# Reshaping a minibinder against an Arcobacter flavodoxin-like protein

The starting design is a 63-residue helical minibinder that lays its second helix across the target, with its third helix in support. The target is a flavodoxin-like fold domain-containing protein from an unclassified Arcobacter. All structures and effects on binding here are computed, and none has been measured.

Target: MSKNILVIQAHDDMKTSRVNKRFSKEIENLDNVEIRDIKALYPDYKIDVQAEQEAIKKADKIVFQFPMFWFNAPSILKEWMDKVYTLGFAFDVTKDGYQKRELDGKEFMLTVSMGGHEAAYSGDYKSVDECLTPYIYTSKFCGMKVLEPFYTYRAMQNLSDEKLEEIAAEFKKAILR

Starting binder: GFEYIKGMTLREANSLAVKVAARLAYLQAEYRAQGNKNPAIKAEIEMLQEQLEKLRQRIEEFQ

Predicted starting complex, target first:
């Protein structure tokens, strides 16, 4: 049985993200993939918490898809997490101790695009993993199984259509793992 | 106690609830490890349980 995959897309300016638009096109018609473009759904930042929680309940795997800005995600993703990952839904503690809730056992994956080169995130510089520790820690705290991420460097380059198609196929494979 | 919770935003309440839940779970494990007998640990557990319950009620007001 294939996994139900929920992709939370957090893109403030899709017009400047040729790569992320192509990625969305690659997966939008898959029967087992639900894409929620949370900036398009909530341009006023008024998150429908129940709707988002119902989407999470149906999923076996949750993917955050966003461009990195200032070593972090776009602000709408933080707003989404602050509102959606509630006590009683994402985590709980009772007289019997920590309690598993709706995120427990689900897979979690980061898919992140960076305008910078790989060198900006290696050697003496903080890696992408290190910059995005809060998403990893939050996911583990809620009982999720964190999978290998999919990182796309140099995402603002003027890539050929052929190269873009190749990267999109790799993205699709990563999402479906 | 805990009257300030009544004025919290959802974000504030969830953020505090994470911290309270983490400490509560830690203390519950410590209390069990000491044979469920340490009165200072028990008192803190009871305070945190009250705090967490008020936070839960506040969070539910946003649903």
């Amino acid at each position: 049985m294939s996994k139900n995959i929920l992709v939370i897309q957090a893109h403030d300016d899709m017009k400047t993200s040729r790569v992320n638009k192509r990625f969305s096109k690659e997966i939008e018609n898959l029967d087992n993939v639900e894409i929620r473009d949370i900036k398009a759904l909530y341009p006023d930042y008024k998150i429908d918490v129940q709707a988002e929680q119902e989407a999470i309940k149906k999923a076996d795997k949750i993917v955050f898809q966003f461009p990195m800005f200032w070593f972090n995600a776009p602000s709408i993703l933080k707003e989404w997490m602050d509102k959606v990952y509630t006590l009683g839904f994402a985590f709980d503690v009772t007289k019997d101790g920590y309690q598993k809730r709706e995120l427990d056992g689900k897979e979690f994956m980061l898919t992140v695009s960076m305008g910078g080169h790989e060198a900006a995130y290696s050697g003496d510089y903080k890696s992408v993993d290190e910059c995005l520790t809060p998403y990893i820690y939050t996911s583990k705290f809620c009982g999720m199984k964190v999978l290998e991420p999919f990182y796309t460097y140099r995402a603002m380059q003027n890539l050929s259509d052929e190269k873009l198609e190749e990267i999109a196929a790799e993205f699709k494979k990563a999402i479906l793992r | 106690g805990f009257e300030y919770i009544k004025g919290m935003t959802l974000r504030e309440a969830n953020s505090l609830a994470v911290k309270v839940a983490a400490r509560l779970a830690y203390l519950q494990a410590e209390y069990r490890a000491q044979g469920n007998k340490n009165p200072a640990i028990k008192a803190e557990i009871e305070m945190l349980q009250e705090q967490l319950e008020k936070l839960r009620q506040r969070i539910e007001e946003f649903q």

At one end of helix 2, the binder's L10, R11 and N14 meet a charged target helix carrying E79, D82 and K83. Further along, the binder's A17, V18, A21, L24 and A25 face the target's F141 and a loop region presenting L87, F91, V93 and Y98. From helix 3, L52, R56 and I59 converge on the target's L87.

## 1. A17→T

The binder's A17, on helix 2, rests against the target's L87 and F91. By the model's reckoning, the A17→T variant is a weaker binder than the running best, here the starting design. It has no reliable pose, but a branched, polar side chain plausibly fits poorly against these hydrophobic residues.

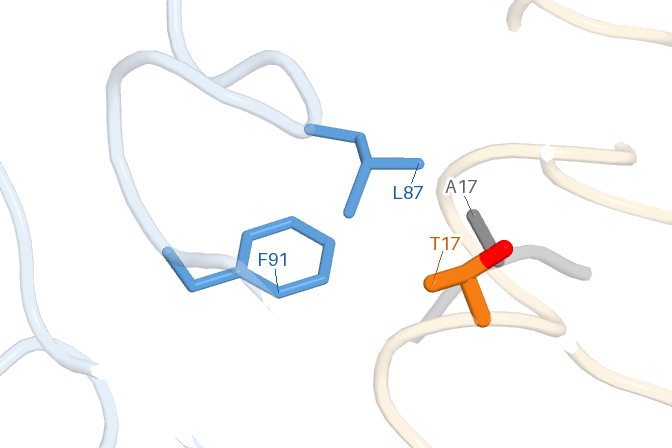
A17→T beside the target's L87 and F91, with the old side chain gray, the new one orange and target residues blue. Throughout, dashed lines are the polar contacts of just the one model drawn; the text goes by what most predictions agree on, which may be fewer bonds.

## 2. R11→W

The binder's R11 forms salt bridges with the target's E79 and D82, close to the like-charged K83. Honestly, the R11→W mutant looks like a step backward in predicted binding. Its placement is uncertain, though trading a cation for a bulky neutral ring presumably leaves those acids without a partner.

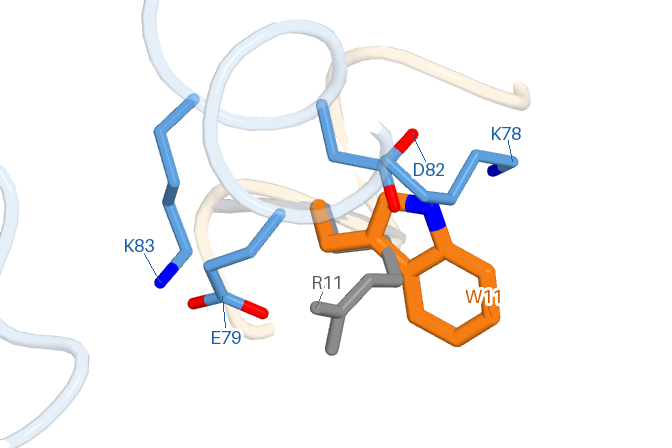
R11→W overlaid on the starting design's pose, near the target's E79, D82 and K83.

## 3. R11→N and L24→W

This mutant replaces the salt-bridging R11 along with L24, which touches the target's V93 further along helix 2. With both changes, predicted affinity falls, and no trustworthy pose emerges. Lost charge or added bulk could be responsible, and the two cannot be separated.

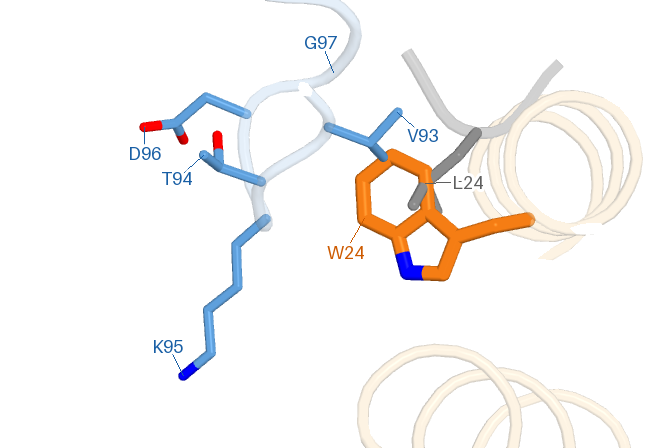
L24→W beside the target's loop from V93 to G97.

## 4. L10→F

The binder's L10, early in helix 2, leans on the target's K83. After L10→F, the binder is predicted to hold on far more tightly, and this becomes the running best.

F10 reaches the target's T86 as well as K83. The binder's N14 trades its backbone hydrogen bond at the target's D82 for bonds to the backbone of Y85 and L87. The binder's A22 picks up the target's F141, while I59 lets go of T86. The broad ring probably covers the nonpolar parts of lysine and threonine better and reseats the helix.

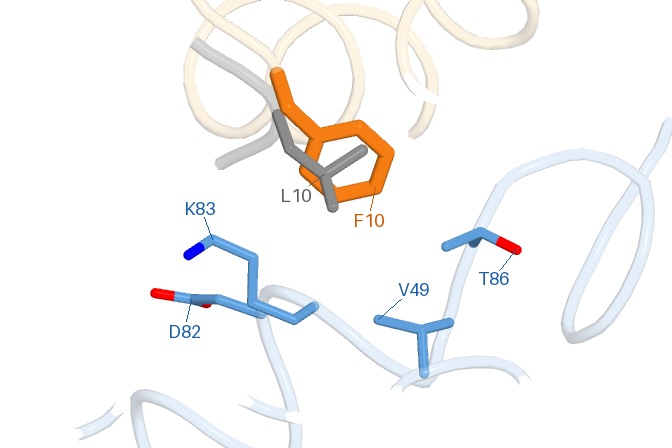
L10→F beside the target's D82, K83 and T86.

## 5. A17→I

The binder's A17 still sits against the target's L87 and F91. As a variant of the running best, A17→I is predicted to be a far weaker binder, with no dependable pose. Isoleucine suits greasy neighbors chemically, so its size and branching, a feature shared with threonine, are the likelier problem.

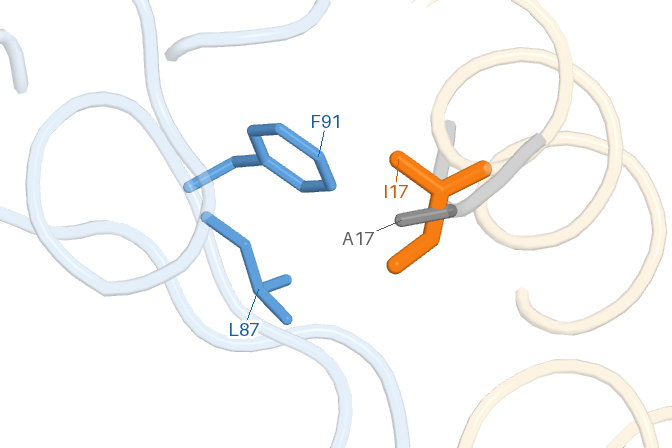
A17→I beside the target's L87 and F91.

## 6. I59→H

The binder's I59, on helix 3, contacts the target's L87. The I59→H change seems to hurt predicted binding. Histidine touches the target's T86 instead, while the binder's N14 loses its packing on T86 and R56 its packing on L87. An aliphatic side chain probably covers that leucine better than a polar ring does.

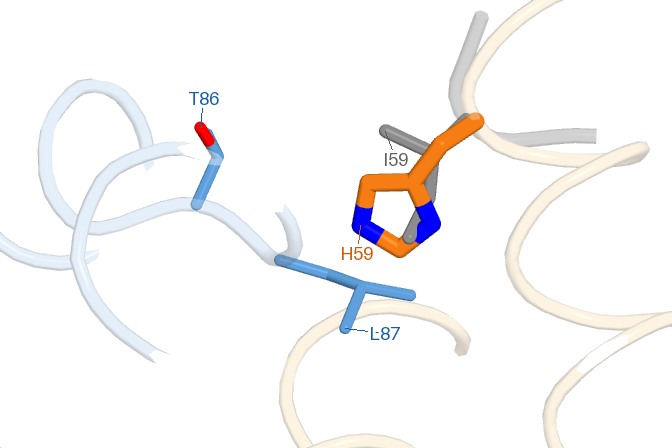
I59→H beside the target's T86 and L87.

## 7. F10→Y and V18→L

The binder's F10 covers the target's K83 and T86, and V18 nestles against the target's F91 and F141. By the model's reckoning, this double variant is a far weaker binder than the running best. The pose is too uncertain to say whether the added hydroxyl, the longer leucine or both are responsible.

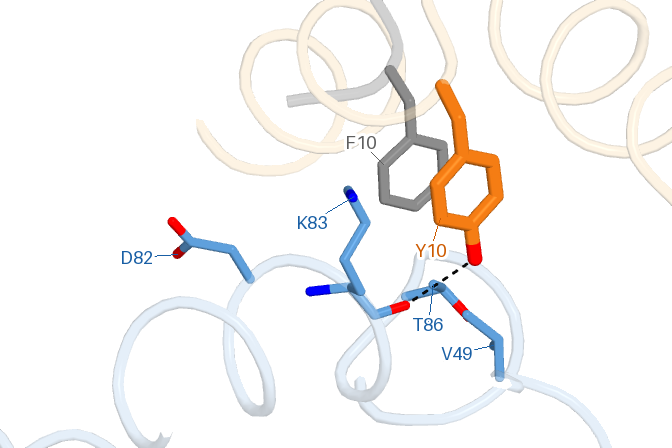
F10→Y beside the target's D82, K83 and T86.

## 8. F10→M and L52→I

Here F10 is replaced together with L52, a helix 3 residue lying against the target's L87. This mutant looks like a step backward in the prediction.

M10 only grazes the target's K83 and T86, and the binder's N14 loses its bond to the Y85 backbone. I52 keeps L87 and adds V93, and the binder's A25 gains Y98. Thinner packing at position 10 is the likelier cause, though neither change is isolated.

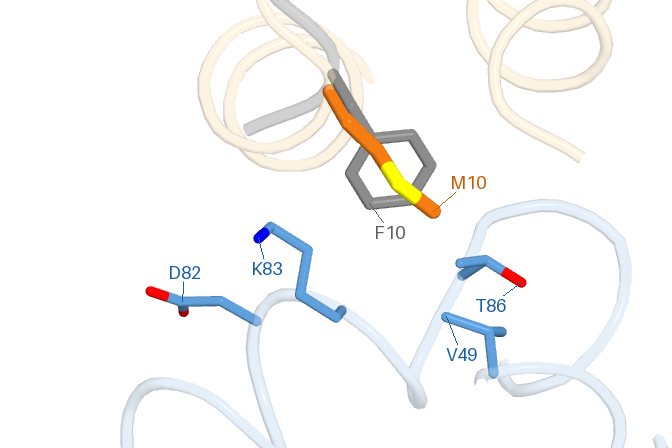
F10→M beside the target's D82, K83 and T86.

## 9. A25→R and Q49→F

In the running best, A25 on helix 2 hardly reaches the target's V93, and Q49 on helix 3 just brushes the target's K95. With A25→R and Q49→F, affinity is expected to increase, and both are carried forward.

R25 hydrogen-bonds to the backbone of the target's D92 and F141 and lies against Y98 and F141. F49 spreads over the target's V93, T94 and K95. Arginine offers reach and donors for backbone carbonyls, and phenylalanine a broad nonpolar face, so either or both could supply the gain.

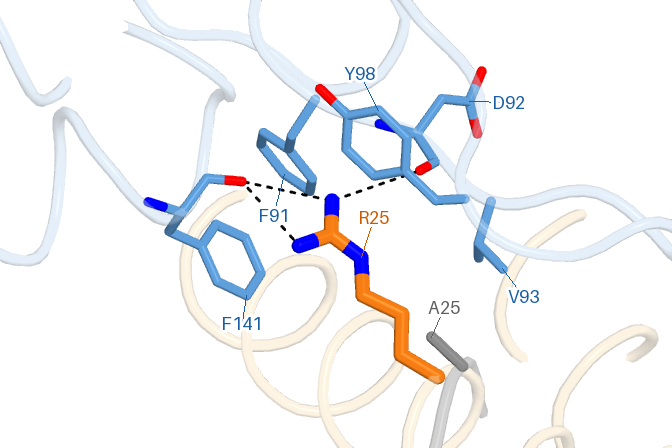
A25→R among the target's D92, V93, Y98 and F141.

## 10. F10→Y and N14→R

F10 rests on the target's K83 and T86, while the binder's N14 bonds to the backbone of Y85 and L87 and touches T86. After these changes, the binder is predicted to hold on far more loosely than the running best does.

Both new residues hydrogen-bond to the target's D82 backbone. R14 also forms a salt bridge with D82 and touches F91, but approaches the like-charged K78. Their contacts with Y85, T86 and L87 disappear, as do the binder's A17 contact with L87 and R25 bond to D92. The new salt bridge apparently cannot replace the grip on the loop.

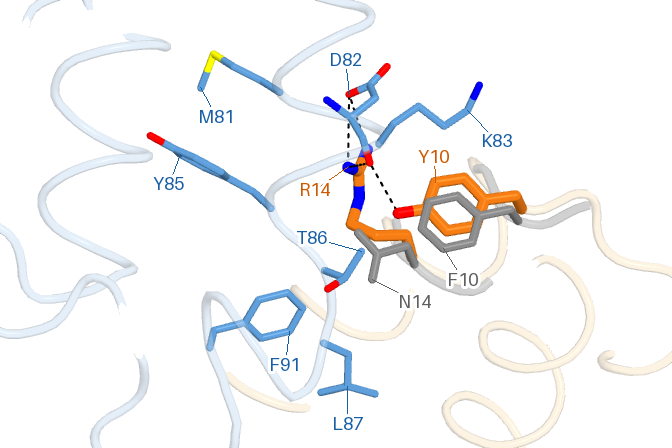
N14→R and F10→Y near the target's D82, K83, Y85, T86 and L87.

## 11. R11→Q

The binder's R11 still pairs with the target's E79 and D82. As a variant of the running best, R11→Q is a weaker binder in the model. Glutamine hydrogen-bonds to D82 and touches K83 but cannot form salt bridges. Those seem to matter more than relief from the repulsion with K83.

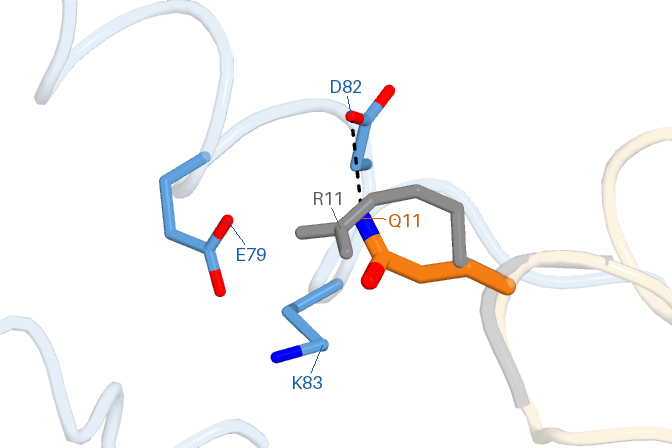
R11→Q beside the target's E79, D82 and K83.

## 12. R11→K

Lysine now replaces the same arginine facing the target's E79 and D82. The R11→K change seems to do little to predicted binding, and R11 stays. K11 keeps the salt bridge to E79 and lies along D82 and K83. Given the neutral replacements, positive charge appears to be the main requirement here.

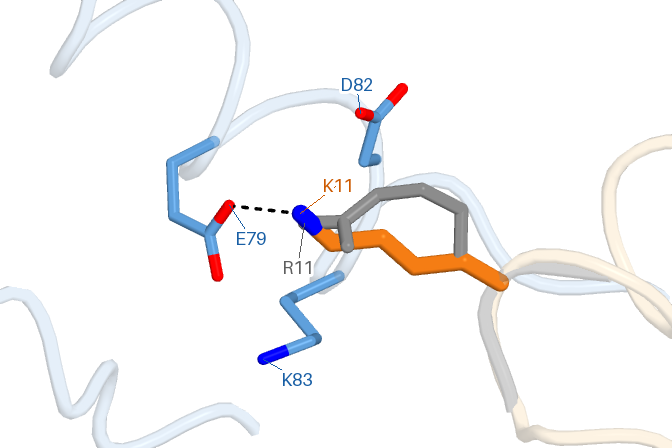
R11→K beside the target's E79, D82 and K83.

## 13. A21→V

The binder's A21, midway along helix 2, touches only the target's F91 in the running best. By the model's reckoning, A21→V gives a stronger binder, which becomes the running best.

Valine contacts the target's F91, D92, V93 and F141, probably filling space that alanine left empty. The binder's N14 also gains F91, although R56 now sits near the target's like-charged R101.

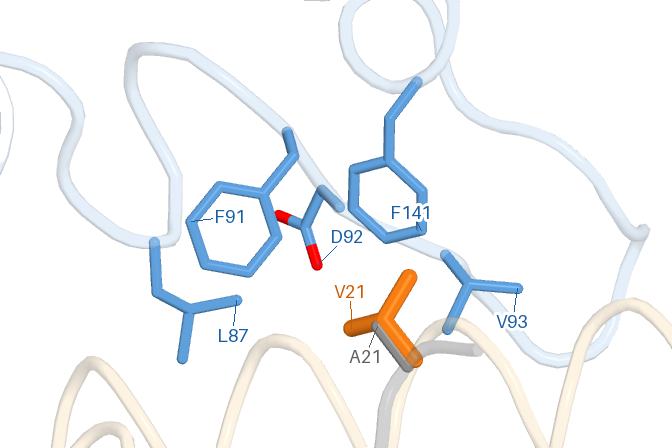
A21→V among the target's F91, D92, V93 and F141.

## 14. A17→Y and A22→N

The binder's A17 lies against the target's L87 and F91, and A22 against F141. Honestly, this mutant looks like a big step backward in predicted binding, and it has no convincing pose. Crowding at position 17 would fit the threonine and isoleucine results, but N22 may contribute.

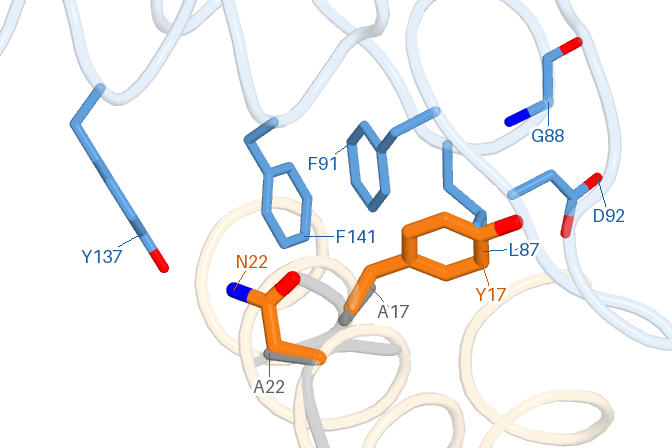
A17→Y and A22→N overlaid on the running best's pose, near the target's L87, F91, Y137 and F141.

## 15. F10→L and F49→K

F10 covers the target's K83 and T86, and F49 covers V93, T94 and K95. With both rings replaced, predicted affinity drops sharply.

L10 keeps only K83, K49 scarcely meets K95, and the binder's N14 loses F91. New contacts from the binder's R25 to G97 and Q28 to K95 do not compensate. The return to leucine probably explains part of the loss, since phenylalanine did so much better there in mutant 4.

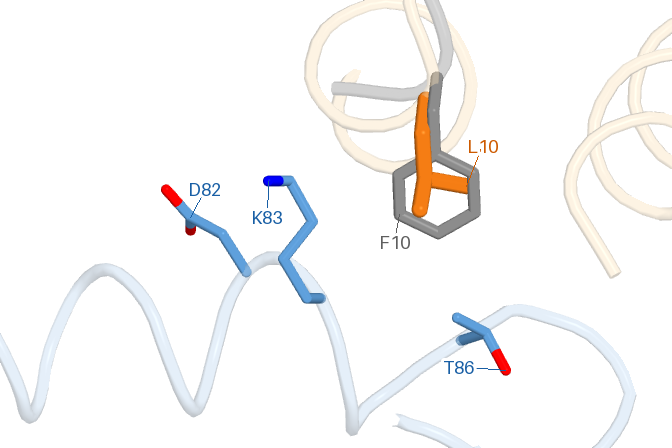
F10→L beside the target's D82, K83 and T86.

## 16. N14→V

The binder's N14 bonds to the target's backbone at Y85 and L87 and touches T86 and F91. After N14→V, the modelled binder holds on more loosely than the running best does. Only the F91 contact survives. Together with the arginine mutant, this suggests that a short amide is well matched to the loop backbone.

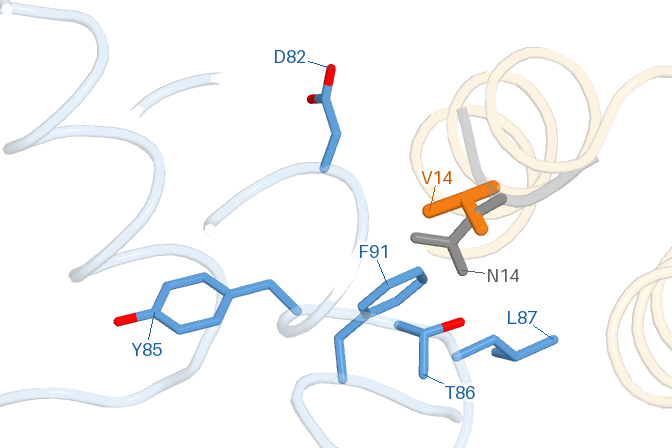
N14→V beside the target's Y85, T86, L87 and F91.

## 17. F49→R

The binder's F49 lies across the target's V93, T94 and K95. As a variant of the running best, F49→R is predicted to be a weaker binder. Arginine retains only K95, though the binder's R25 gains V93, Q28 gains K95 and R32 bonds to the D96 backbone. Like lysine, it probably covers this loop less well than a ring, and its charge is a poor match for K95.

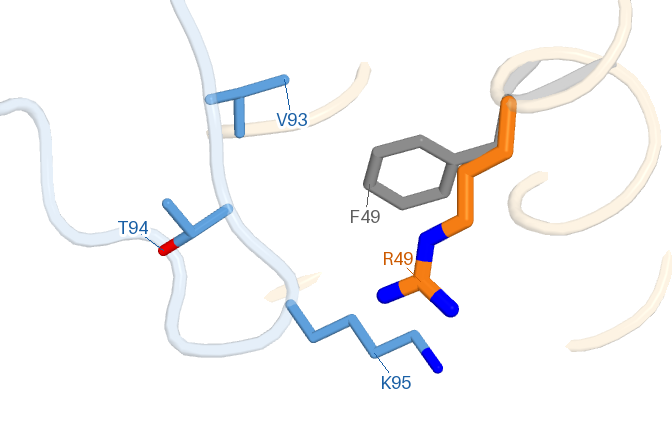
F49→R beside the target's V93, T94 and K95.

## 18. A22→E

The binder's A22 touches the target's F141. The A22→E change seems to leave predicted binding about where it was, so alanine stays. Glutamate keeps F141 and adds a hydrogen bond to the target's Y137, perhaps only repaying the cost of stripping water from the carboxylate.

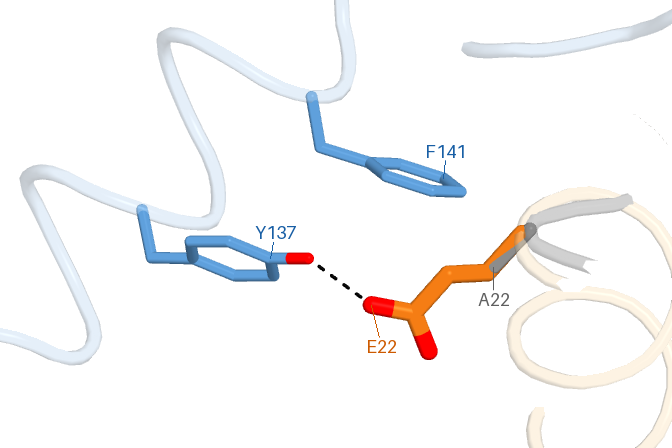
A22→E beside the target's Y137 and F141.

## 19. L24→K

The binder's L24 rests on the target's V93. By the model's reckoning, the L24→K variant is a weaker binder than the running best.

Lysine keeps V93, touches K95 and bonds to the backbone of T94 and K95. However, the binder's Q28 shifts its backbone bond from T94 to D96, and F49 loses V93. The binder's R56 also moves away from the target's R101. The contacts are mixed, but disturbed nonpolar packing around V93 may outweigh the new bonds.

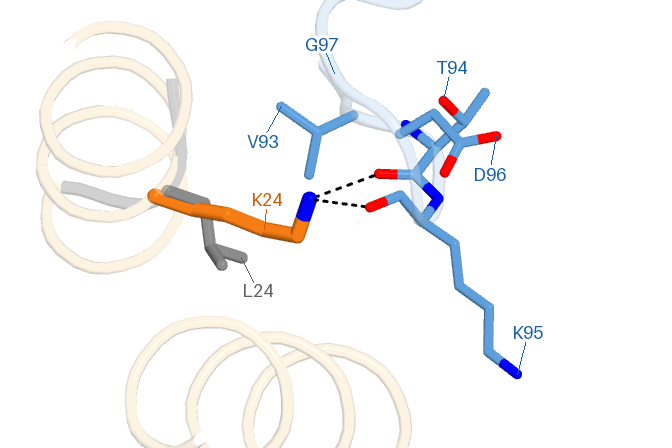
L24→K beside the target's loop from V93 to G97.

## The best design

The best design is mutant 13, carrying L10→F, A21→V, A25→R and Q49→F. It is predicted to bind far better than the start, with a confidently modelled interface.

Final binder: GFEYIKGMTFREANSLAVKVVARLRYLQAEYRAQGNKNPAIKAEIEMLFEQLEKLRQRIEEFQ

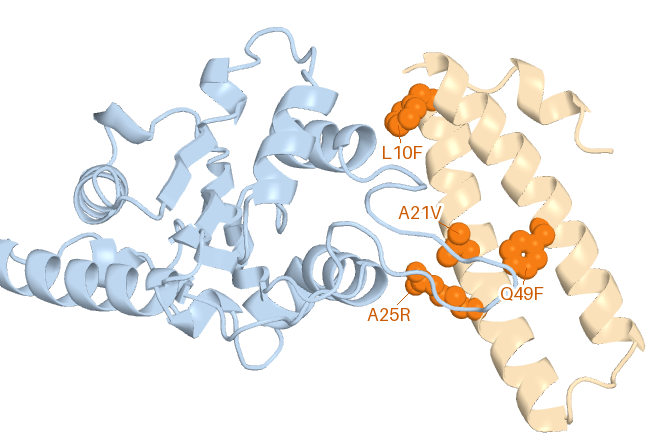
The final complex, with the target pale blue, the binder pale orange and side chains that differ from the start as orange spheres.

## What this target wants

Along the binder's helix 2, the predictions favor phenylalanine at 10 over the target's K83 and T86, arginine or lysine at 11 facing E79 and D82, and asparagine at 14 for the Y85 and L87 backbone. Around the target's F91, they favor alanine at 17 but the larger valine at 21, with V18 retained between them. Position 22 tolerates alanine or glutamate, and leucine at 24 suits the target's V93.

Arginine at 25 and phenylalanine at 49 are favored as a pair, extending the interface to the target's Y98, F141 and the loop from D92 to K95. Helix 3 also keeps L52 and I59 against the target's L87, and R56 paired with D92.

The predictions argue against enlarging position 17, neutralizing 11, giving up the ring at 10 or the amide at 14, and placing cations at 24 or 49 or histidine at 59. Extra hydrogen bonds bring no predicted gain when they come at the expense of close packing.